# Mutations in a nanobody designed against an Enterococcus ThiS family protein

Target, a ThiS family protein from Enterococcus: MMDINYLGKKQSFKISNLGEAINNLKGTDEDFKKAFFDQQEELKWNTVFVVNENVVEKNQIFSKELSEDSEVIVLLQLSGG

Starting nanobody, numbered sequentially along the chain: QVQLAETGGGLVQPGGARTLSCAASESISGILQTGWYRQAPGKPRELVAEIKRKGTTNYGDSLKGRFTISRDNAANTVNLQMNNLAPEDTALYYCNAIVITDVYLNEYWGQGTQVTVSS

Folding the sequences together gives this model.
């Protein structure tokens, strides 16, 4: 089970591919879509995925395969000081 | 806001050793990732070492086991032990932290400490 944490809530999936889970949430959760997708329905440039404490590289997000019981956190990156 | 302060830089002879220390203004035990980067003149900044909140470490490819990162939660520091230093290790060394607050991820940097390896 992949657990995806975002906007203070959690969704669990039997899906092992991160991209597939993201697309599922995009289609089923309007708050997720509004928060993390732009007007072209692409991920906002500052959307970050943390999988088991590792930040996923942007070009690998939709191809990332996760082990059972992986924990995912979806965040917005701010420009740090 | 997390503030990071590096210490331990200076001039060192080839083959020498040095420990860098990074003091954090907030508890490092809750920070997602802390680490060390370096930048030599005319080169891009590169990863030296990082340590995750749960203790997993990662090192830059060129360091060949000469450097060791560790975290001292009681002192609230992240330390870099550097051994067998060479002129190519001459650089400005930066402490870095990646912090999660609510729905945001933030990255913080120290001002850097210079390590100069002379011949």
């Amino acid at each position: 089970m992949m657990d995806i944490n975002y906007l203070g809530k959690k969704q669990s999936f039997k899906i092992s591919n991160l991209g597939e889970a993201i697309n599922n949430l995009k289609g089923t959760d309007e708050d997720f879509k509004k928060a993390f997708f732009d007007q072209q329905e692409e991920l906002k440039w500052n959307t970050v995925f943390v999988v088991n404490e590792n930040v996923v590289e942007k070009n690998q997000i939709f191809s990332k395969e996760l082990s059972e019981d992986s924990e995912v956190i979806v965040l917005l990156q701010l420009s740090g000081g | 806001q997390v503030q990071l302060a590096e210490t331990g830089g200076g001039l060192v002879q080839p083959g020498g050793a040095r420990t860098l220390s990074c003091a954090a203004s907030e508890s490092i035990s809750g920070i997602l990732q802390t680490g060390w980067y370096r930048q030599a003149p005319g080169k891009p900044r590169e990863l030296v070492a990082e340590i995750k909140r749960k203790g997993t470490t990662n090192y830059g490819d060129s360091l060949k086991g000469r450097f060791t990162i560790s975290r001292d939660n009681a002192a609230n520091t992240v330390n870099l032990q550097m051994n067998n230093l060479a002129p190519e290790d001459t650089a400005l060394y930066y402490c870095n932290a990646i912090v999660i607050t609510d729905v945001y991820l933030n990255e913080y940097w120290g001002q850097g400490t210079q390590v100069t390896v002379s011949s």

Nothing here has been assayed: all structures and all effects on binding are computed predictions.

## 1. L32R

The binder's L32, in CDR1, packs against target V50 and E53. The predicted verdict on L32R is greatly reduced binding, and the starting design is kept. The mutant cannot be placed on the target with confidence. Arginine might seem a good partner for E53, but burying its charge beside V50 probably costs more than any pairing returns.

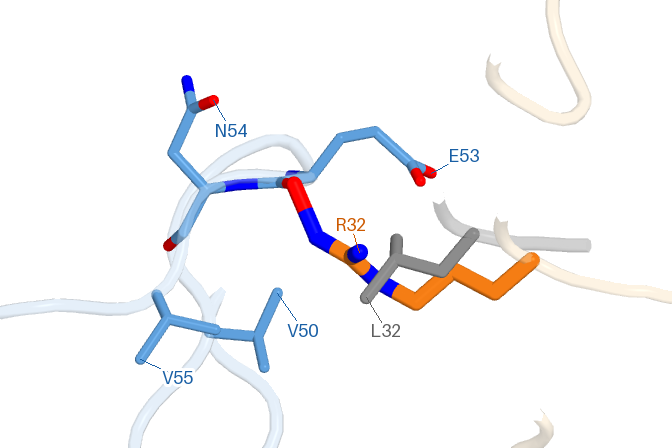
L32R near target V50, E53, N54 and V55, with the old side chain in gray, the new one in orange and target residues in blue. Each close-up shows one of several predicted models, with close polar atoms joined by dashes; the text goes by what most predictions agree on, which may be fewer bonds.

## 2. K52R+R53E+Y104F+L105R

In the binder's CDR2, K52 hydrogen-bonds to target N54 and the backbone of E53, while R53 only grazes E53. In CDR3, Y104 packs on target L76 and L78, and L105 packs on L75 and Q77 while forming backbone hydrogen bonds with L76 and L78.

This mutant is predicted to be a far worse binder than the starting design and is discarded. No reliable complex emerges. A charge in place of the hydrophobic L105 is a plausible cause, though the four mutations cannot be separated.

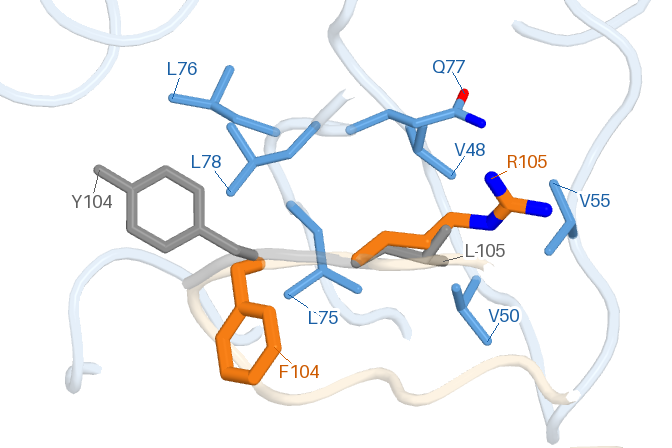
L105R and Y104F, overlaid on the earlier design's pose, near target V48, V50, V55 and L75 to L78.

## 3. I100E+Y104H

Both binder residues lie in CDR3 and rest on target leucines, I100 on L75 and Y104 on L76 and L78. What I100E+Y104H produces in the model is much weaker binding, so the starting design stands. The binding position becomes uncertain. Each mutation puts a more polar group against leucine, and either could be responsible.

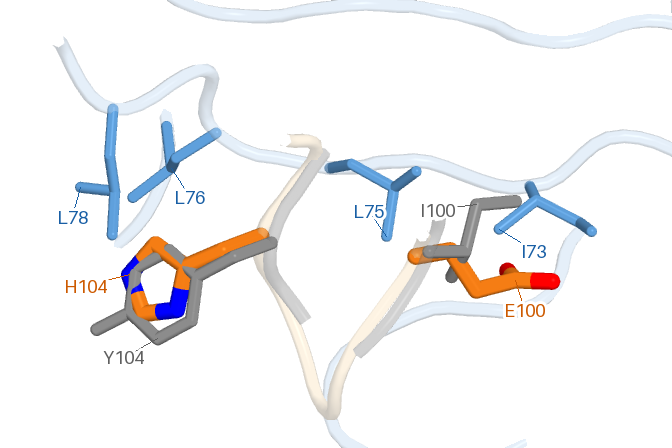
Y104H and I100E near target I73, L75, L76 and L78.

## 4. E107Y

The binder's E107, in CDR3, makes only glancing contact with target Q77 and G81. The computed verdict on E107Y is improved binding, and this mutant becomes the best design so far.

Y107 packs on target Q77, G80 and G81, and its backbone hydrogen-bonds to S79. The neighbouring binder residue N106 shifts from target L78 to S79, where it packs and forms hydrogen bonds. Glycines leave their backbone exposed, so the flat aromatic ring probably covers this end of the target better than glutamate does.

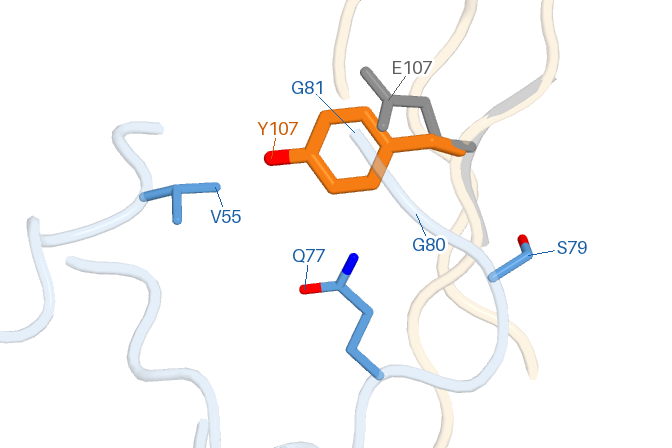
E107Y near target V55, Q77, S79, G80 and G81.

## 5. K54R+V103I

The binder's K54, in CDR2, packs on target E53 and hydrogen-bonds to it through its own backbone. V103, in CDR3, packs on target L7 and pairs backbone to backbone with L76. The double mutant is predicted to bind better than the best design so far, and both mutations are carried forward.

R54 keeps the lysine's contacts and adds salt bridges to target E53 and E71. I103 has the same partners as valine, and the binder's N106 loses its packing on target S79. Arginine's broad charged group plausibly suits the two glutamates, but isoleucine's extra carbon may also help.

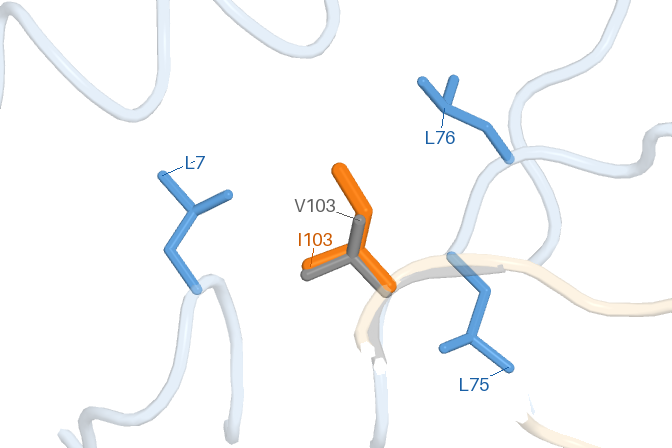
V103I near target L7, L75 and L76.

## 6. Y107T

The binder's Y107 covers target Q77, G80 and G81, with a backbone hydrogen bond to S79. What Y107T yields is weaker predicted binding, so tyrosine stays.

T107 only brushes target G81 and is probably too short to replace the ring. The binder's N106 gives up its hydrogen bonds to target S79 and returns to L78, while R54 loses its salt bridge to target E71.

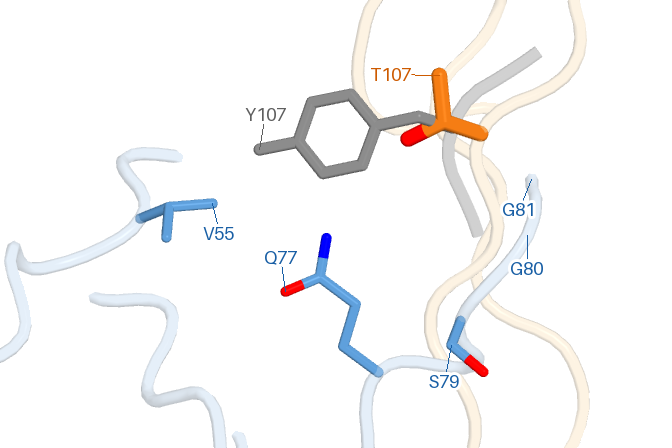
Y107T near target V55, Q77, S79, G80 and G81.

## 7. Y104D

The binder's Y104 lies against target L76 and L78. The modelled verdict on Y104D is sharply reduced binding, and the mutation is dropped. No dependable binding arrangement is found. Aspartate removes the ring and brings a charge next to two leucines, so this single change suggests that the position needs a large, mostly nonpolar side chain.

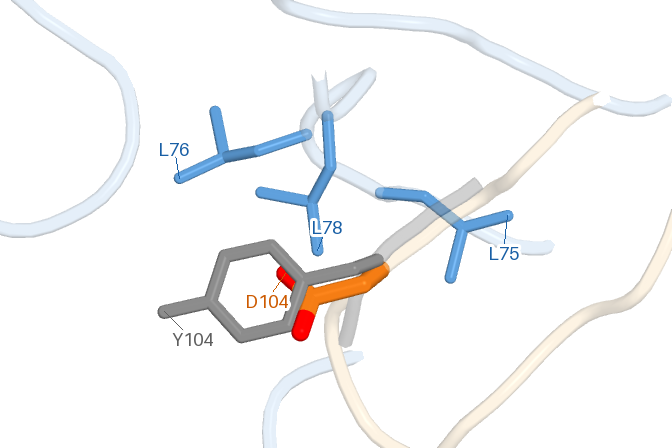
Y104D near target L75, L76 and L78.

## 8. Y107R

This mutation replaces the binder's ring over target Q77, G80 and G81 with a long, charged side chain. Y107R is predicted to be a worse binder than the best design so far and is not kept.

R107 retains the backbone hydrogen bond to target S79 and packs on G80, but no longer on Q77 or G81. The salt bridge from binder R54 to target E71 is also lost. Length alone seems a poor substitute for an aromatic face.

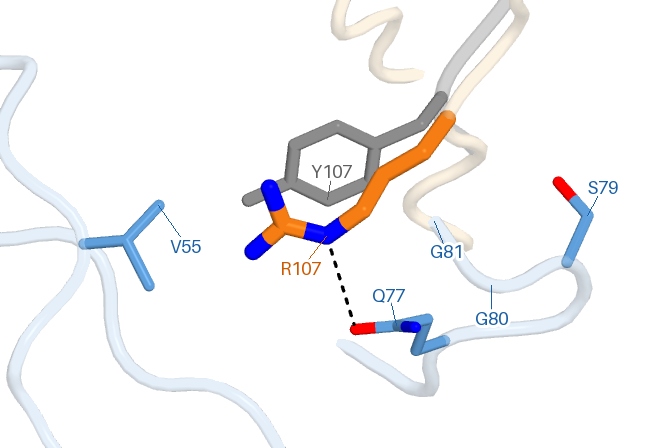
Y107R near target V55, Q77, S79, G80 and G81.

## 9. I31D+Q33S+R53K+N106T

The binder's I31 and Q33, in CDR1, have no persistent contact with the target. In the best design so far, R53 forms a salt bridge with target E53, and N106 hydrogen-bonds to S79. What the four mutations produce is tighter predicted binding, and all are carried forward.

D31 and S33 remain off the interface, K53 only grazes target E53, and T106 lightly touches L78 and S79. Polar contacts are lost, so the contacts do not explain the gain. An effect on loop shape is possible, but no single mutation can be credited.

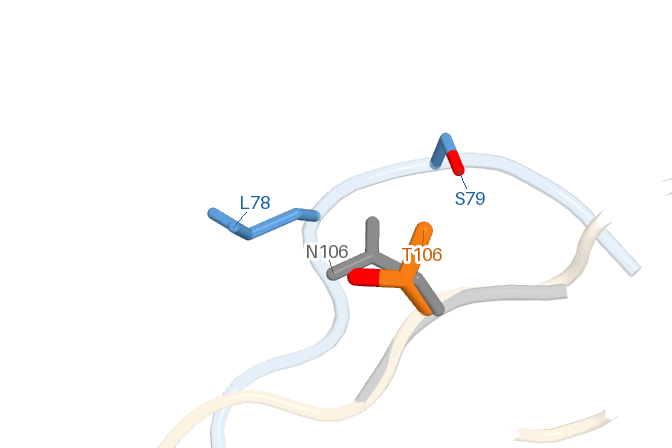
N106T near target L78 and S79.

## 10. L105G

The binder's L105 packs on target L75 and Q77, and its backbone pairs with L76 and L78. The predicted verdict on L105G is greatly reduced binding, so leucine is retained.

G105 keeps the backbone hydrogen bonds but loses the packing. Nearby, the binder's T106 settles on target L78, and Y107 trades its S79 bond and G80 packing for backbone pairing with L78 and G80. These extra backbone bonds apparently cannot make up for the missing side chain, and glycine may also loosen the loop.

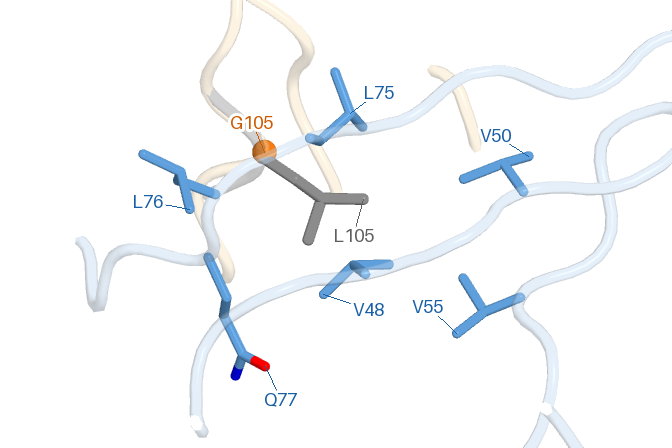
L105G near target V48, V50, V55, L75, L76 and Q77.

## 11. K52S+I103W

The binder's K52 packs on target E53 and hydrogen-bonds to its backbone, while I103 packs on target L7 and pairs with the L76 backbone. The model rates this mutant a worse binder than the best design so far, and it is set aside.

S52 hydrogen-bonds to target E53 but no longer packs on it. W103 keeps the isoleucine's contacts, and the binder's Y107 loses its bond to target S79. The shorter side chain at 52 or the added bulk at 103 could account for the decline.

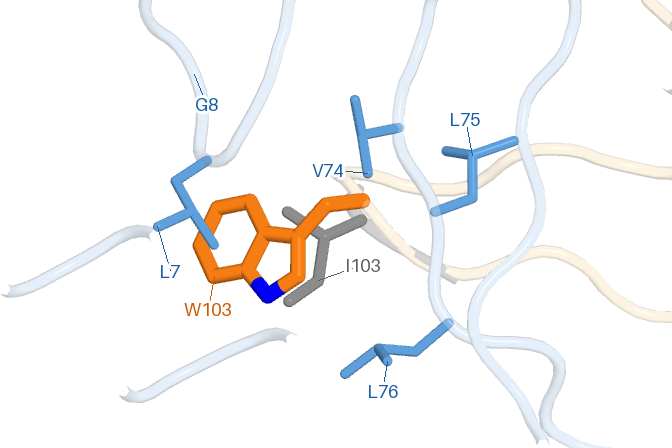
I103W near target L7, G8, V74, L75 and L76.

## 12. L32N+K52R+R54M+L105I

The binder's L32, K52 and R54 all contact target E53, with L32 also on V50 and R54 bridging to E71. L105 packs on target L75 and Q77. What this combination produces is much weaker computed binding, and none of it is kept.

N32 and M54 make no lasting target contact, and R52 only skims E53. I105 preserves the leucine's contacts and adds target V48. The binder's Y108 gains packing on target G80 and G81, while Y107 loses its hold on S79 and G80. The near-complete release of target E53 is the likeliest cause, although no mutation is isolated.

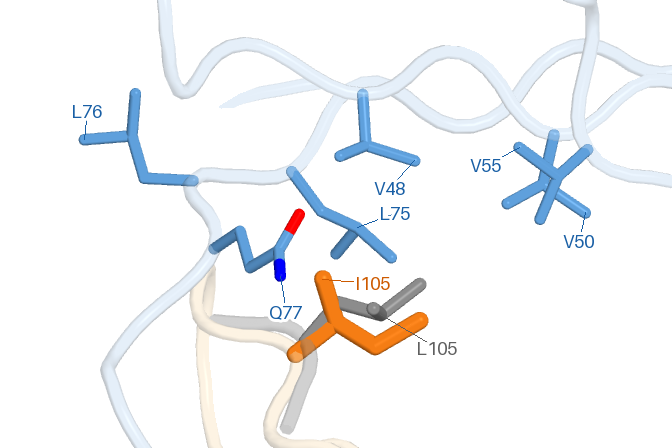
L105I near target V48, V50, V55, L75, L76 and Q77.

## 13. L32F

The binder's L32 sits against target V50 and E53. The modelled verdict on L32F is reduced binding, so leucine stays.

F32 keeps both contacts and reaches target V55, but the binder's R54 loses its salt bridge to target E71. The larger ring may displace the neighbouring loop. Together with L32R, this suggests that the site prefers a nonpolar side chain of moderate size.

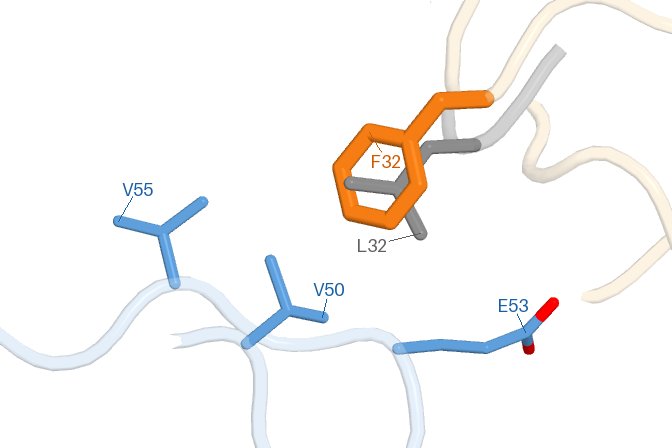
L32F near target V50, E53 and V55.

## 14. R54Y+L105N

The binder's R54 forms salt bridges with target E53 and E71, and L105 packs on target L75 and Q77. This mutant is predicted to be a far worse binder than the best design so far and is discarded. The model settles on no convincing complex. Tyrosine cannot form the salt bridges and asparagine makes a hydrophobic contact polar, so both may contribute.

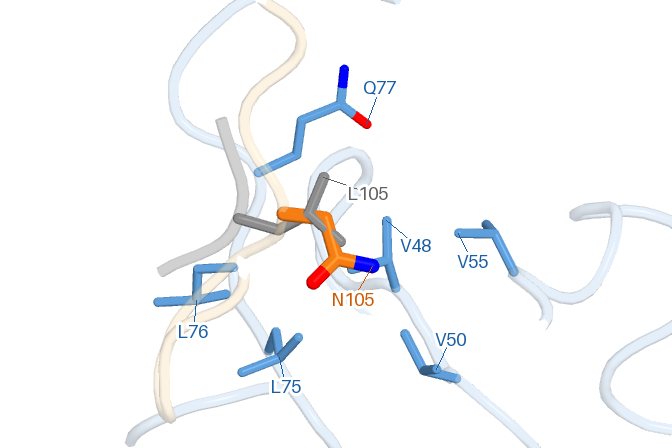
L105N, overlaid on the earlier design's pose, near target V48, V50, V55, L75, L76 and Q77.

## 15. N58Y

The binder's N58, in CDR2, makes only marginal contact with target N54. What N58Y produces is essentially unaltered predicted binding, and it is not adopted. Y58 touches target N54 just as lightly, which suggests that the position is too peripheral for a ring to help.

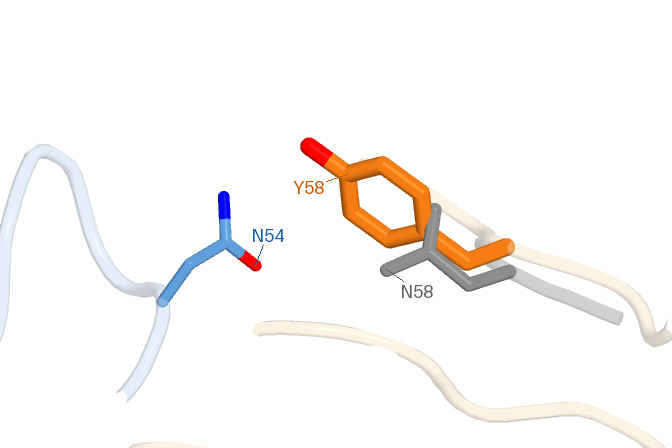
N58Y near target N54.

## 16. K52N+R54N+L105W+T106L

The binder's K52 and R54 hold target E53, and R54 also reaches E71. L105 packs on target L75 and Q77, while T106 brushes L78 and S79. The computed verdict on this mutant is severely reduced binding, and the best design so far stands.

Its placement on the target is unreliable. Two positive charges are removed from beside the glutamates, and tryptophan may be too large for the leucine's site, but these effects cannot be told apart.

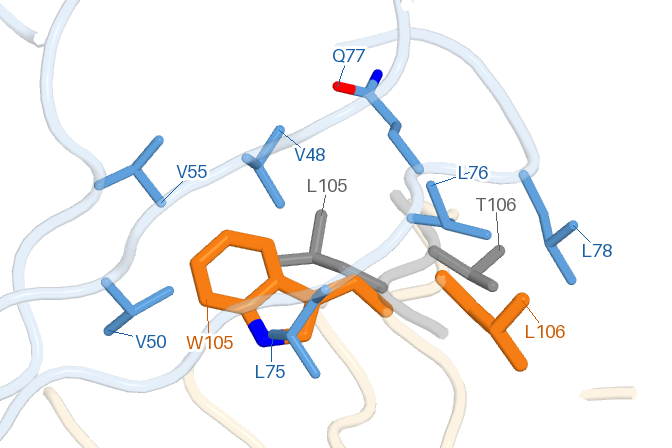
L105W and T106L, overlaid on the earlier design's pose, near target V48, V50, V55 and L75 to L78.

## 17. T106S

The binder's T106 lightly touches target L78 and S79. T106S is predicted to be about neutral, and threonine is kept. S106 makes the same faint contacts, so the threonine's methyl group probably contributes little.

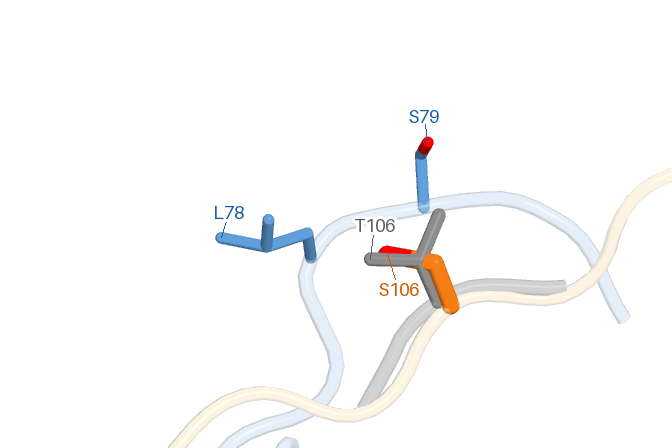
T106S near target L78 and S79.

## 18. K53L+Y107N

The binder's K53 only grazes target E53, whereas Y107 packs on Q77, G80 and G81 and hydrogen-bonds to S79. What K53L+Y107N produces in the model is weaker binding, and neither mutation is kept.

L53 remains peripheral, and N107 makes only faint contact with target Q77, L78, G80 and G81. Loss of the ring is the likelier cause, in line with Y107T and Y107R, though K53L is not tested alone.

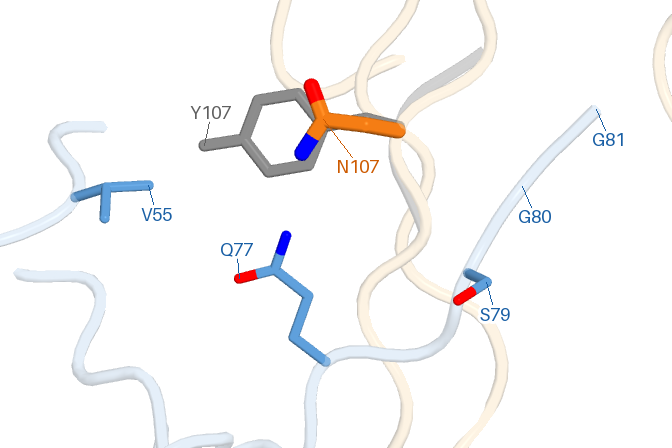
Y107N near target V55, Q77, S79, G80 and G81.

## Final design and what the target favors

The best design overall is mutant 9, which differs from the start by I31D+Q33S+R53K+K54R+V103I+N106T+E107Y. It is predicted to bind far better than the starting design, with a confidently modelled interface.

Final sequence: QVQLAETGGGLVQPGGARTLSCAASESISGDLSTGWYRQAPGKPRELVAEIKKRGTTNYGDSLKGRFTISRDNAANTVNLQMNNLAPEDTALYYCNAIVITDIYLTYYWGQGTQVTVSS

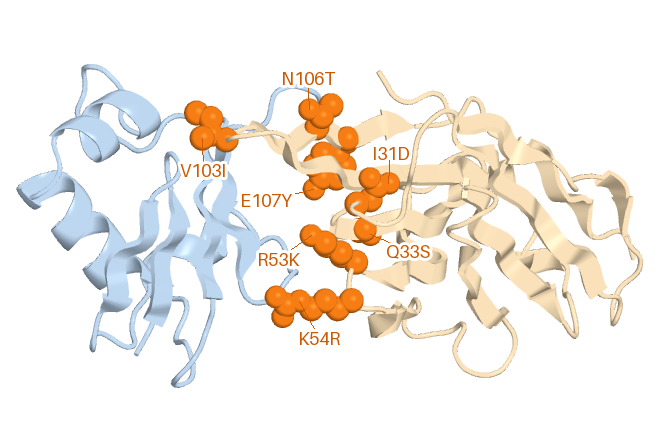
The whole final complex, with the target in pale blue, the binder in pale orange and the side chains that differ from the start as orange spheres.

The predictions favor a CDR3 that pairs its backbone with target L76 and L78, through binder positions 103 and 105, and covers the surrounding surface with largely nonpolar side chains. Binder I100 meets target L75, I103 meets L7, Y104 lies on L76 and L78, and L105 packs on L75 and Q77. Single mutations support a large ring at 104 and a hydrophobic side chain at 105, where backbone pairing alone is insufficient.

At the target's Q77 to G81 tail, the predictions favor an aromatic residue at binder position 107, where tyrosine outperforms glutamate, threonine and arginine. The binder's framework residue W109 also packs on target G81 and hydrogen-bonds to the G80 backbone. Around target V50, E53 and E71, the favored arrangement is a medium-sized hydrophobic residue at binder position 32, with long, positive side chains at 52 and 54. The evidence for those last two comes only from combined mutations.

The changes to avoid, by these predictions, are arginine or added bulk at binder position 32, charged or small residues in the hydrophobic CDR3 core, and loss of the ring at 107. Binder positions 58 and 106 tolerate the single substitutions tried, with no predicted gain.